# Tuning a nanobody against ribosomal protein bL21

The target was the bacterial large ribosomal subunit protein bL21.

Target sequence: MYAIVEIAGLQYKVEKDQQLFVNRLAGEAGDEVKFDRVLLTDNGTITVGAPVIDGVTVVAKIVEHVKGDKVIVFKKKRRKGYQKSNGHRQQFTKIEVASIG

Starting nanobody, numbered sequentially along the chain: EVQLVESGGGLVQPGGSLRLSCAASGFALSYGNVSWVRQAPGKGLEWIGRIRYNGGTKYNPSLKSLVTISRDNSKNTLYLQMNSLRAEDTATYYCAKAVYHRTSDGRITRYMAYWGQGTTVTVSS

In silico complex, binder last:
């Protein structure tokens, strides 16, 4: 069984026990998170939301918060003060899917 | 299913000590965050502290000197050690686990979703 769930503005295909990275979520590692914006489920029969399926929730646990690779900005001229950009890193949360239903 | 079951409550004299237990099931304490909360008779809920997945603790500043939170991962059990108990510490003690809920309209709501039944501590001479 899988679902398509919207998490922090993006859509993900998820299954029970899957780990995935999503945009940074509120909470800390070890916290349970629930997501109500379930757009589709498939358990042998596909159910599609309009836009979401009522009464279906994806439950997950926060494993950790991480930052992505640094954004590197190159200029045509000699860089001044840059070795590698350290000004902004995309923030992500690793989650583990506990249940769909 | 997440379940929390408290035990170890009872009658204790002023100045005494007591260790409460919270047996967890449906998740590993090494992978979750759990709080201790108490409610004195006729009063509101008072947060005592929490232990994080990595063992880190945080306490209510007014209770910090009186309590210690620990766990035994092999038994999946959380503990609350209380010392120098006073009559004002008489309460029902709960362990509780929070959830962050993203609703269909995009709001984020945080609440204690899982509670034990509580264990009662009475401090009386």
């Amino acid at each position: 069984m899988y679902a398509i769930v919207e998490i922090a503005g993006l859509q993900y295909k998820v299954e029970k026990d899957q780990q995935l990275f999503v945009n940074r979520l509120a909470g800390e590692a070890g916290d349970e998170v629930k997501f109500d914006r379930v757009l589709l489920t498939d358990n042998g029969t596909i159910t599609v939301g309009a836009p979401v399926i009522d009464g279906v929730t994806v439950v997950a646990k926060i494993v950790e918060h991480v930052k992505g690779d640094k954004v590197i900005v190159f200029k045509k001229k000699r860089r001044k003060g840059y070795q590698k950009s350290n000004g902004h890193r995309q923030q992500f949360t690793k989650i583990e899917v506990a249940s769909i239903g | 299913e997440v379940q929390l079951v408290e035990s170890g409550g009872g009658l204790v004299q002023p100045g005494g000590s007591l260790r409460l237990s919270c047996a967890a099931s449906g998740f590993a304490l090494s992978y979750g965050n759990v709080s201790w909360v108490r409610q004195a008779p006729g009063k509101g809920l008072e947060w005592i502290g929490r232990i994080r997945y990595n063992g880190g603790t945080k306490y209510n500043p007014s209770l910090k000197s009186l309590v210690t939170i620990s766990r035994d991962n092999s038994k999946n059990t959380l503990y609350l050690q209380m010392n120098s108990l006073r009559a004002e510490d008489t309460a029902t003690y709960y362990c509780a686990k929070a959830v962050y809920h993203r609703t269909s309209d995009g709001r984020i709501t945080r609440y204690m979703a899982y509670w034990g039944q509580g264990t009662t501590v009475t401090v009386s001479s």

Every structure and binding outcome described here was predicted by computation, and none was measured.

## 1. N33A

The first variant, N33A in the nanobody's CDR1, ranked far worse than the starting design, which remained the baseline. N33 had hydrogen-bonded to target D31 and the backbone of A29 while resting against G30. Alanine's side chain cannot make such bonds, which may explain why the variant could not be placed reliably on the target.

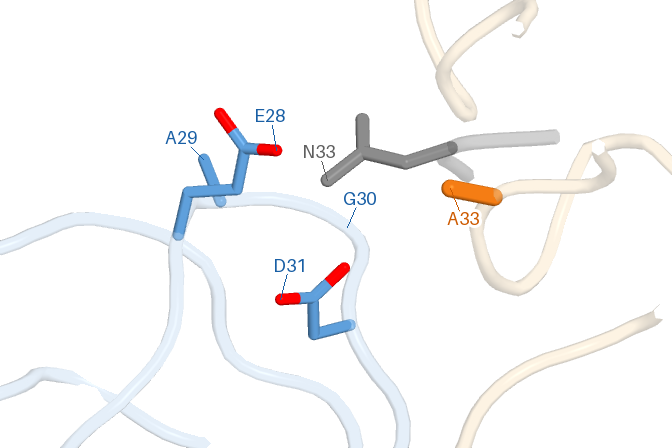
N33A beside target A29, G30 and D31, with the old side chain in gray, the new one in orange and target residues in blue. Here and below, any dashes link polar atoms that lie close in one sampled model; the text goes by what most predictions agree on, which may be fewer bonds.

## 2. Y31T

With Y31T, also in CDR1, computed binding went up, and this variant became the baseline. Tyrosine and threonine both lay against target K61, so the contacts do not explain the gain. A compact polar residue may simply be easier to accommodate here than an aromatic ring.

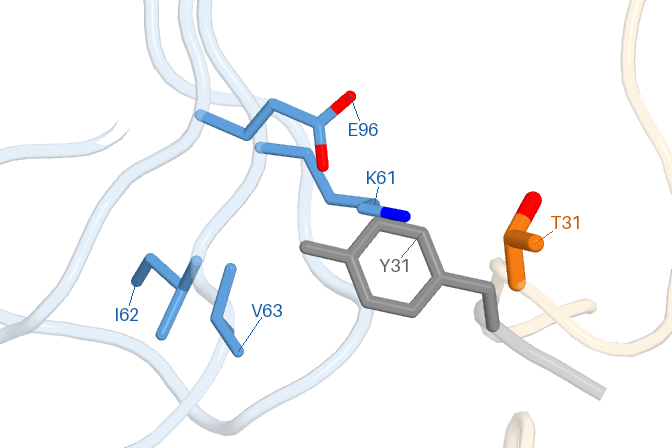
Y31T near target K61, I62, V63 and E96.

## 3. Y114L

The CDR3 edit Y114L was predicted to be strongly deleterious. Y114 had leaned against target E32 and hydrogen-bonded to it, whereas the leucine variant had no dependable binding mode. Leucine offers bulk but no donor for a carboxylate, so the lost hydroxyl is a plausible cause.

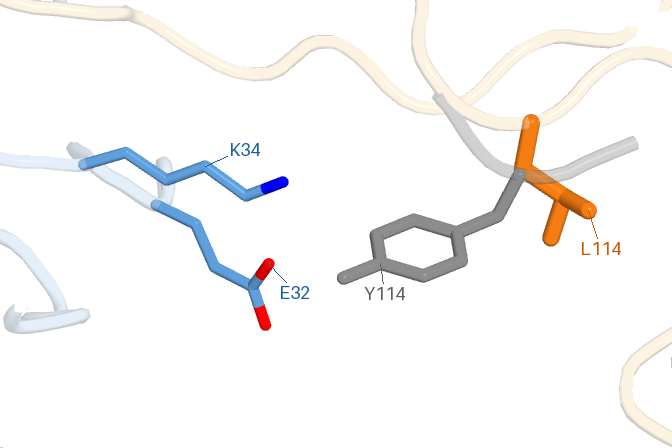
Y114L with target E32 and K34.

## 4. Y53A

Y53A, in CDR2, was expected to give a much weaker binder. The tyrosine had covered target A29 and G30, and without it the modelled complex became uncertain. Such small target residues leave the backbone accessible to a flat ring, and alanine probably could not reach across that surface.

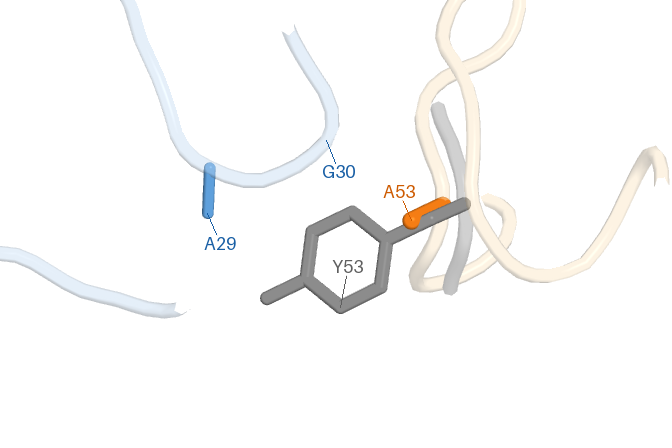
Y53A laid onto the earlier design's pose, beside target A29 and G30.

## 5. S104D

Computed binding fell sharply with S104D in CDR3. S104 had made a backbone hydrogen bond with target R37, but the variant could not be positioned with confidence. An aspartate might look like a good partner for that arginine. However, target D36 is next door, and repulsion between the acids may have outweighed any attraction.

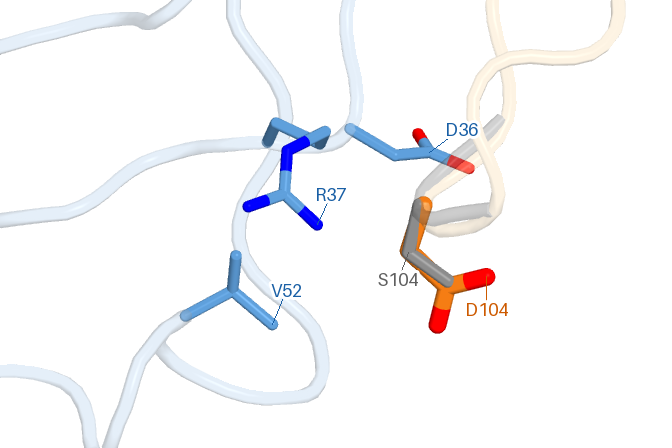
S104D near target D36, R37 and V52.

## 6. H101Y

H101Y, another CDR3 edit, ranked far below the baseline. The histidine had fitted against target K34 and D36, hydrogen-bonding to the latter. The larger tyrosine ring may suit this spot less well, although there was no trustworthy model of the complex to show how.

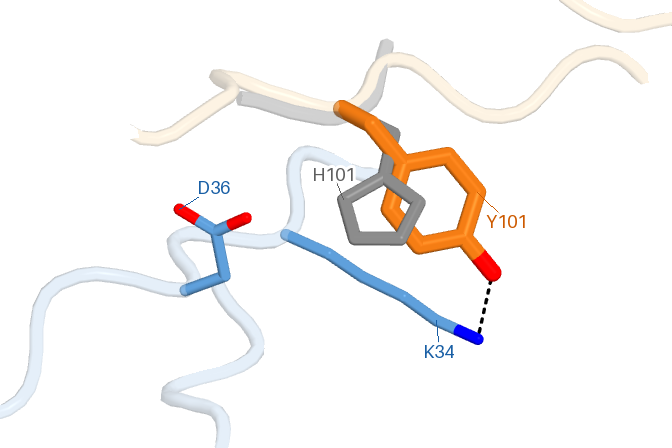
H101Y beside target K34 and D36.

## 7. R52Y and Y100L

Combining R52Y in CDR2 with Y100L in CDR3 was predicted to be neutral, and neither edit was kept. Binder position 52 traded its salt bridge with target E28 for a hydrogen bond and close contact with the same residue.

L100 preserved the tyrosine's contacts with target A26, G27 and D31, along with its backbone hydrogen bonds to E32 and K34. Binder R110 also gained a salt bridge to target D31. The gains and losses may have roughly cancelled.

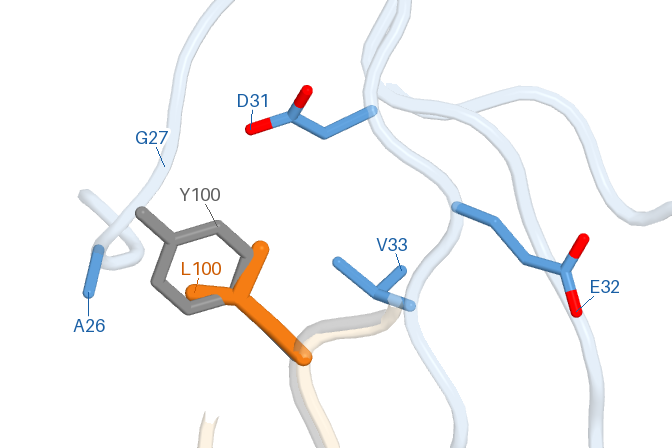
Y100L among target A26, G27, D31, E32 and V33.

## 8. G32A

G32A in CDR1 left computed binding about level, and the baseline stood. Glycine had only grazed target G30, and alanine did the same. The extra methyl group seemed to be tolerated without adding anything useful.

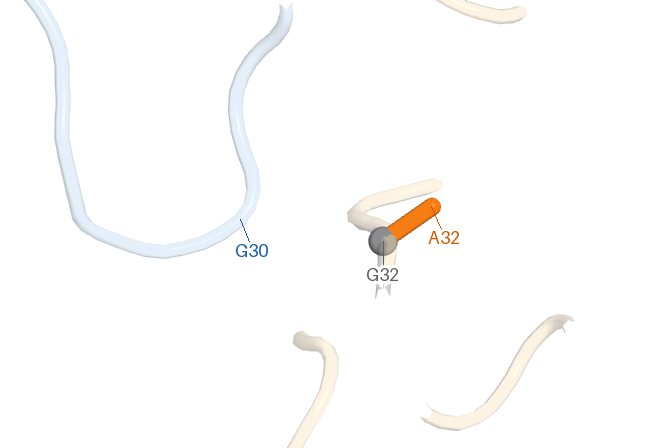
G32A next to target G30.

## 9. Y100L

On its own, Y100L ranked about the same as the baseline and was not adopted. This time the leucine lay against target D31 and V33, giving up A26 and G27. The salt bridge from binder R110 to target D31 reappeared, so it did not require R52Y.

The backbone hydrogen bonds to target E32 and K34 also survived. These join main chain to main chain, as between neighbouring strands of a sheet, which may be why a different side chain was tolerated.

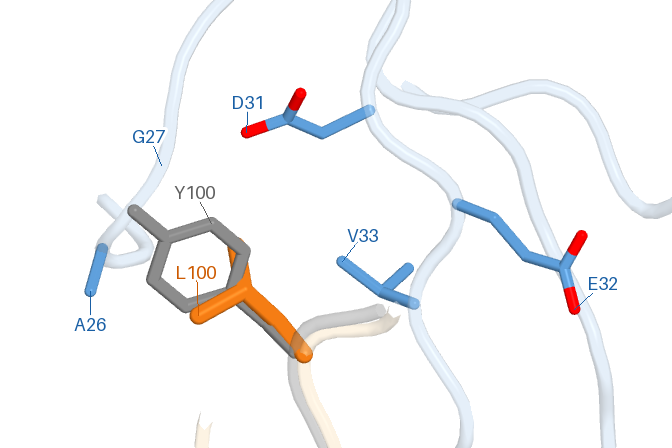
Y100L with target A26, G27, D31, E32 and V33.

## 10. S104Y and Y114K

The variant carrying S104Y and Y114K, both in CDR3, was expected to be a far weaker binder. The original residues had hydrogen-bonded to target R37 and E32, respectively, and no convincing complex emerged after their replacement. Lysine could in principle pair with E32, but it lacks tyrosine's rigid ring, while tyrosine at 104 adds considerable bulk. Either edit, or both, could be responsible.

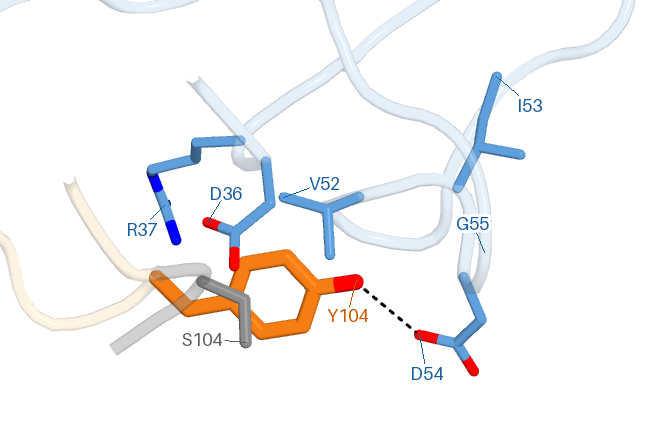
S104Y near target D36, R37 and V52 through G55.

## 11. T103V

T103V in CDR3 sent computed binding steeply down. T103 had made only glancing contact with target D36 and R37, yet the valine variant had no reliable placement. The contacts do not account for so large a loss. Valine is nearly the same shape as threonine, so the missing hydroxyl is one possible cause.

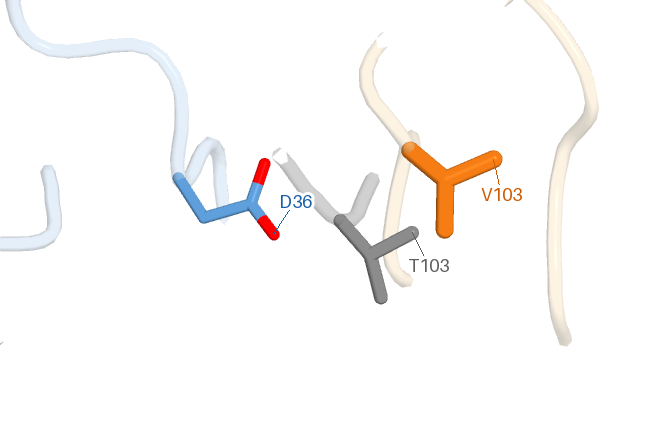
T103V beside target D36.

## 12. T103Y

At the same position, T103Y was predicted to be beneficial, and it joined Y31T in the baseline. Like threonine, tyrosine only brushed target D36 and R37, so no new contact explains the improvement. Both carry a hydroxyl that valine lacks, which suggests that polarity matters more than small size in this part of the loop.

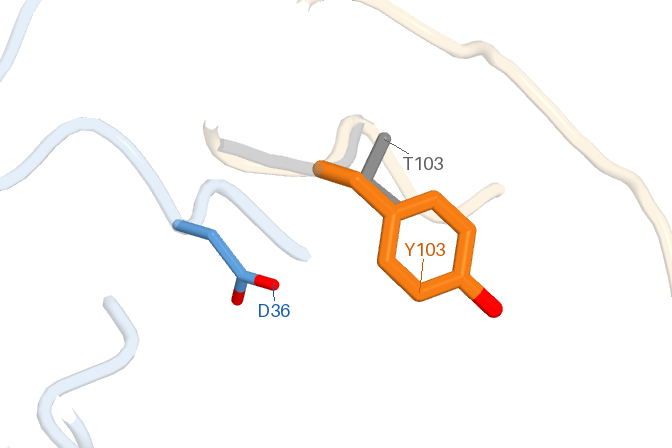
T103Y beside target D36.

## 13. N33Y and S104D

Together, N33Y in CDR1 and S104D in CDR3 ranked far worse, leaving the binding mode unresolved. In the baseline, N33 hydrogen-bonded to target A29 and D31, while S104 touched D36 and bonded to R37. S104D had already been strongly deleterious alone, so this variant says little about tyrosine at 33, though a large ring would be unlikely to reproduce asparagine's bonding geometry.

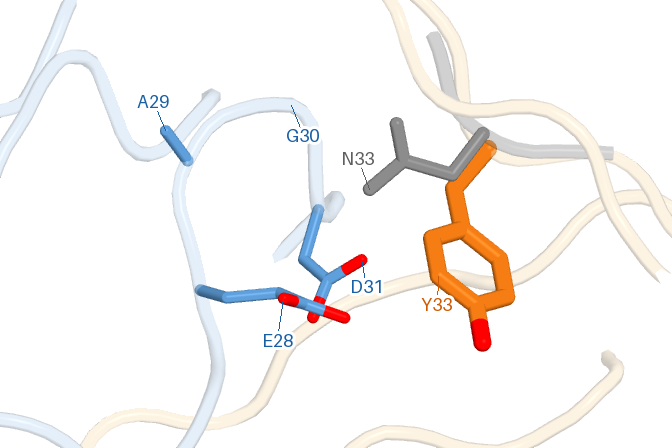
N33Y laid onto the earlier design's pose, near target E28 through D31.

## 14. Y53F

Computed binding was essentially unchanged by Y53F in CDR2, and the tyrosine stayed. Phenylalanine covered target A29 and G30 just as tyrosine had. Set beside the large loss with alanine, this suggests that the ring does the work at position 53 and the hydroxyl is dispensable.

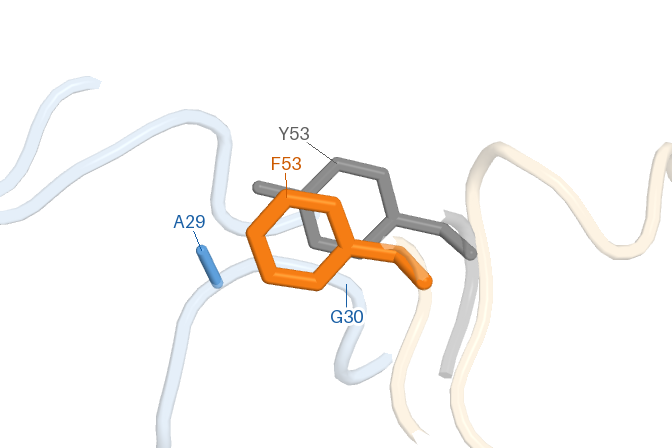
Y53F against target A29 and G30.

## 15. R52A and Y100W

Pairing R52A in CDR2 with Y100W in CDR3 was expected to give a stronger binder, and both edits entered the baseline. Alanine gave up the arginine's salt bridge to target E28 and made no consistent contact of its own.

W100 retained the contacts with target A26, G27 and D31 and the backbone bonds to E32 and K34. It also reached V33 and hydrogen-bonded to D31. Tryptophan's broad ring and NH donor offer a plausible explanation for the gain, but neither edit was tested alone, so the credit belongs to the pair.

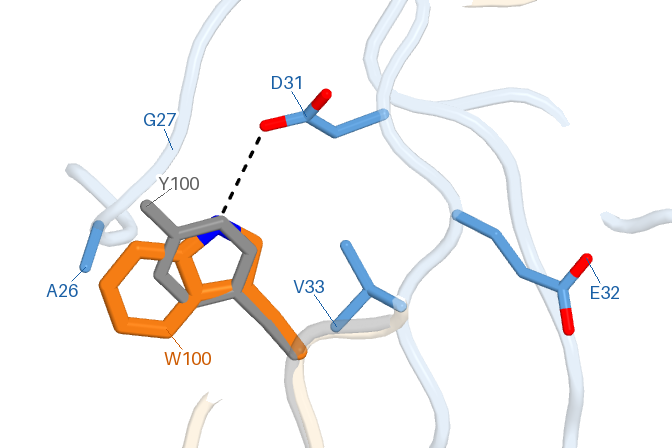
Y100W among target A26, G27, D31, E32 and V33.

## 16. G32N

The CDR1 edit G32N was predicted to be neutral and was not carried forward. Asparagine kept glycine's faint contact with target G30 and also skimmed K61. Nearby, binder T31 gained a hydrogen bond to target K61, and binder N33 gained a main-chain bond to target G30. These additions did not improve the ranking, perhaps because exposed polar groups must give up bonds to water to form them.

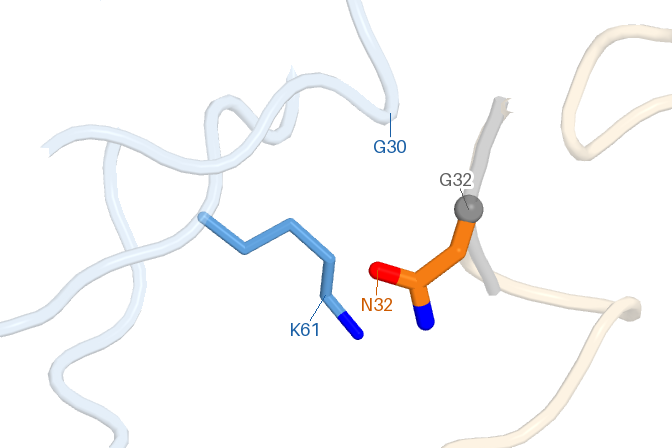
G32N near target G30 and K61.

## 17. T31F and W100L

With T31F in CDR1 and W100L in CDR3, computed binding dropped a long way. F31 pressed against target K61, which threonine had only lightly touched. L100 kept the backbone bonds and its contacts with target D31 and V33, but lost A26, G27 and the hydrogen bond to D31. Elsewhere, binder R110 gained a salt bridge to target D31, and binder R102 lost contact with target L25.

Both edits ran against earlier gains, restoring a ring at 31 and removing the tryptophan at 100, and their effects cannot be separated.

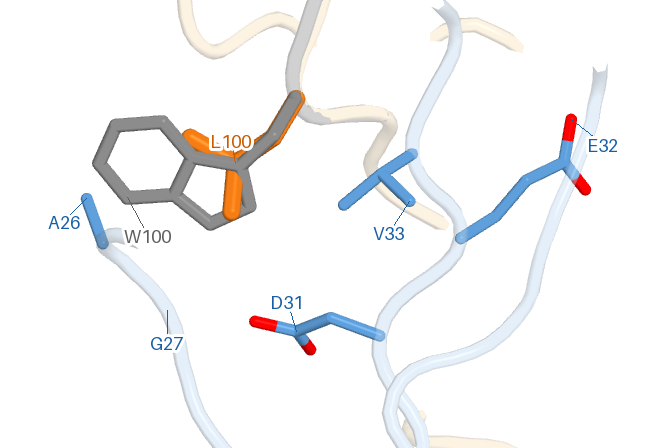
W100L with target A26, G27, D31, E32 and V33.

## 18. T31P

T31P in CDR1 was predicted to be highly deleterious. Proline sat against target K61, whereas threonine had merely grazed G30 and K61, so closer contact was no guarantee of a better ranking. Proline restricts the backbone and removes its NH, which may have disfavoured the loop shape that presents binder N33.

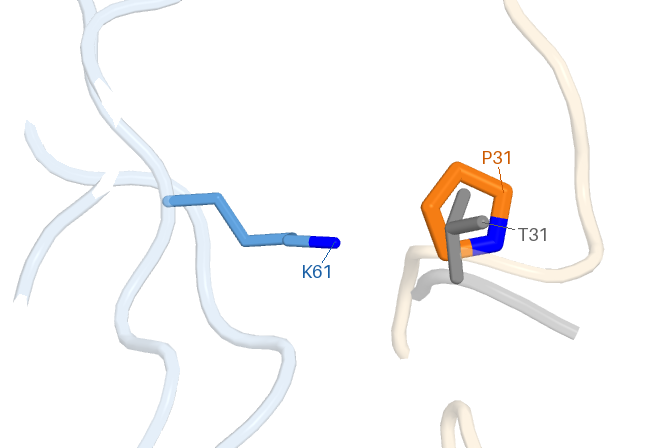
T31P beside target K61.

## 19. H101Y

Tried again on the updated baseline, H101Y ranked far worse. This time the model showed tyrosine making the same contacts as histidine with target K34 and D36, including the hydrogen bond to D36, and binder R102 even gained contact with target V33. The contacts leave the loss unexplained, but the predicted preference for histidine held in both backgrounds.

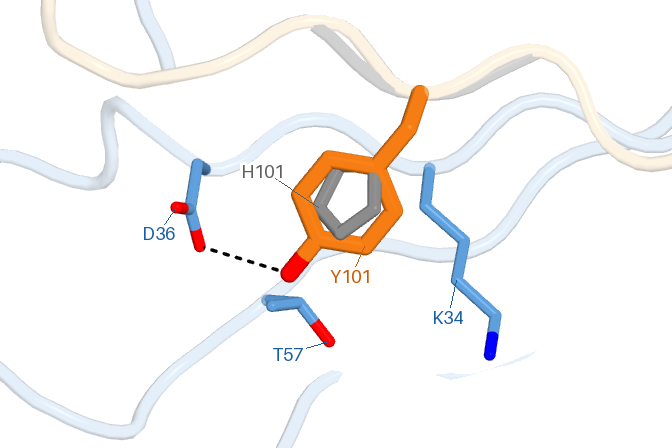
H101Y near target K34, D36 and T57.

## What this target wants from a binder

The best design carried Y31T, R52A, Y100W and T103Y. It ranked far better than the start, and its interface was predicted with confidence.

Final sequence: EVQLVESGGGLVQPGGSLRLSCAASGFALSTGNVSWVRQAPGKGLEWIGRIAYNGGTKYNPSLKSLVTISRDNSKNTLYLQMNSLRAEDTATYYCAKAVWHRYSDGRITRYMAYWGQGTTVTVSS

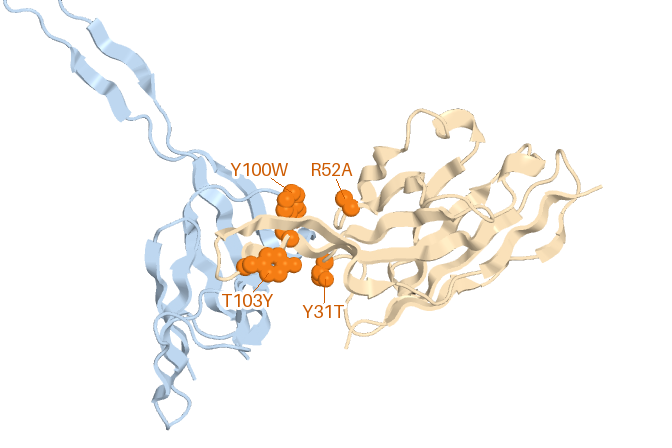
The final complex, with the target in pale blue, the binder in pale orange and the side chains that differ from the start as orange spheres.

The predictions favor a CDR3 that pairs its backbone with the target's, through binder W100 and R102 running along target E32, K34 and D36. Binder V99 lies against the same stretch. Around this core, they favor histidine at 101, a small neutral serine at 104 and tyrosine at 114 to hydrogen-bond with target E32. Tryptophan at 100 ranked best in combination with alanine at 52.

Against the target's A29 to D31 segment, the models prefer a hydrogen-bonding asparagine at binder position 33 and an aromatic ring at 53. Binder R50 and K97 form salt bridges with target E28 and E32, respectively, though neither was varied. At the margins, threonine is favored at 31 and tyrosine at 103, while position 32 accepts glycine, alanine or asparagine.

The predictions argue against alanine at 33 or 53, proline at 31, tyrosine at 101, valine at 103, leucine at 114, and an aspartate at 104 beside the target's own acidic D36.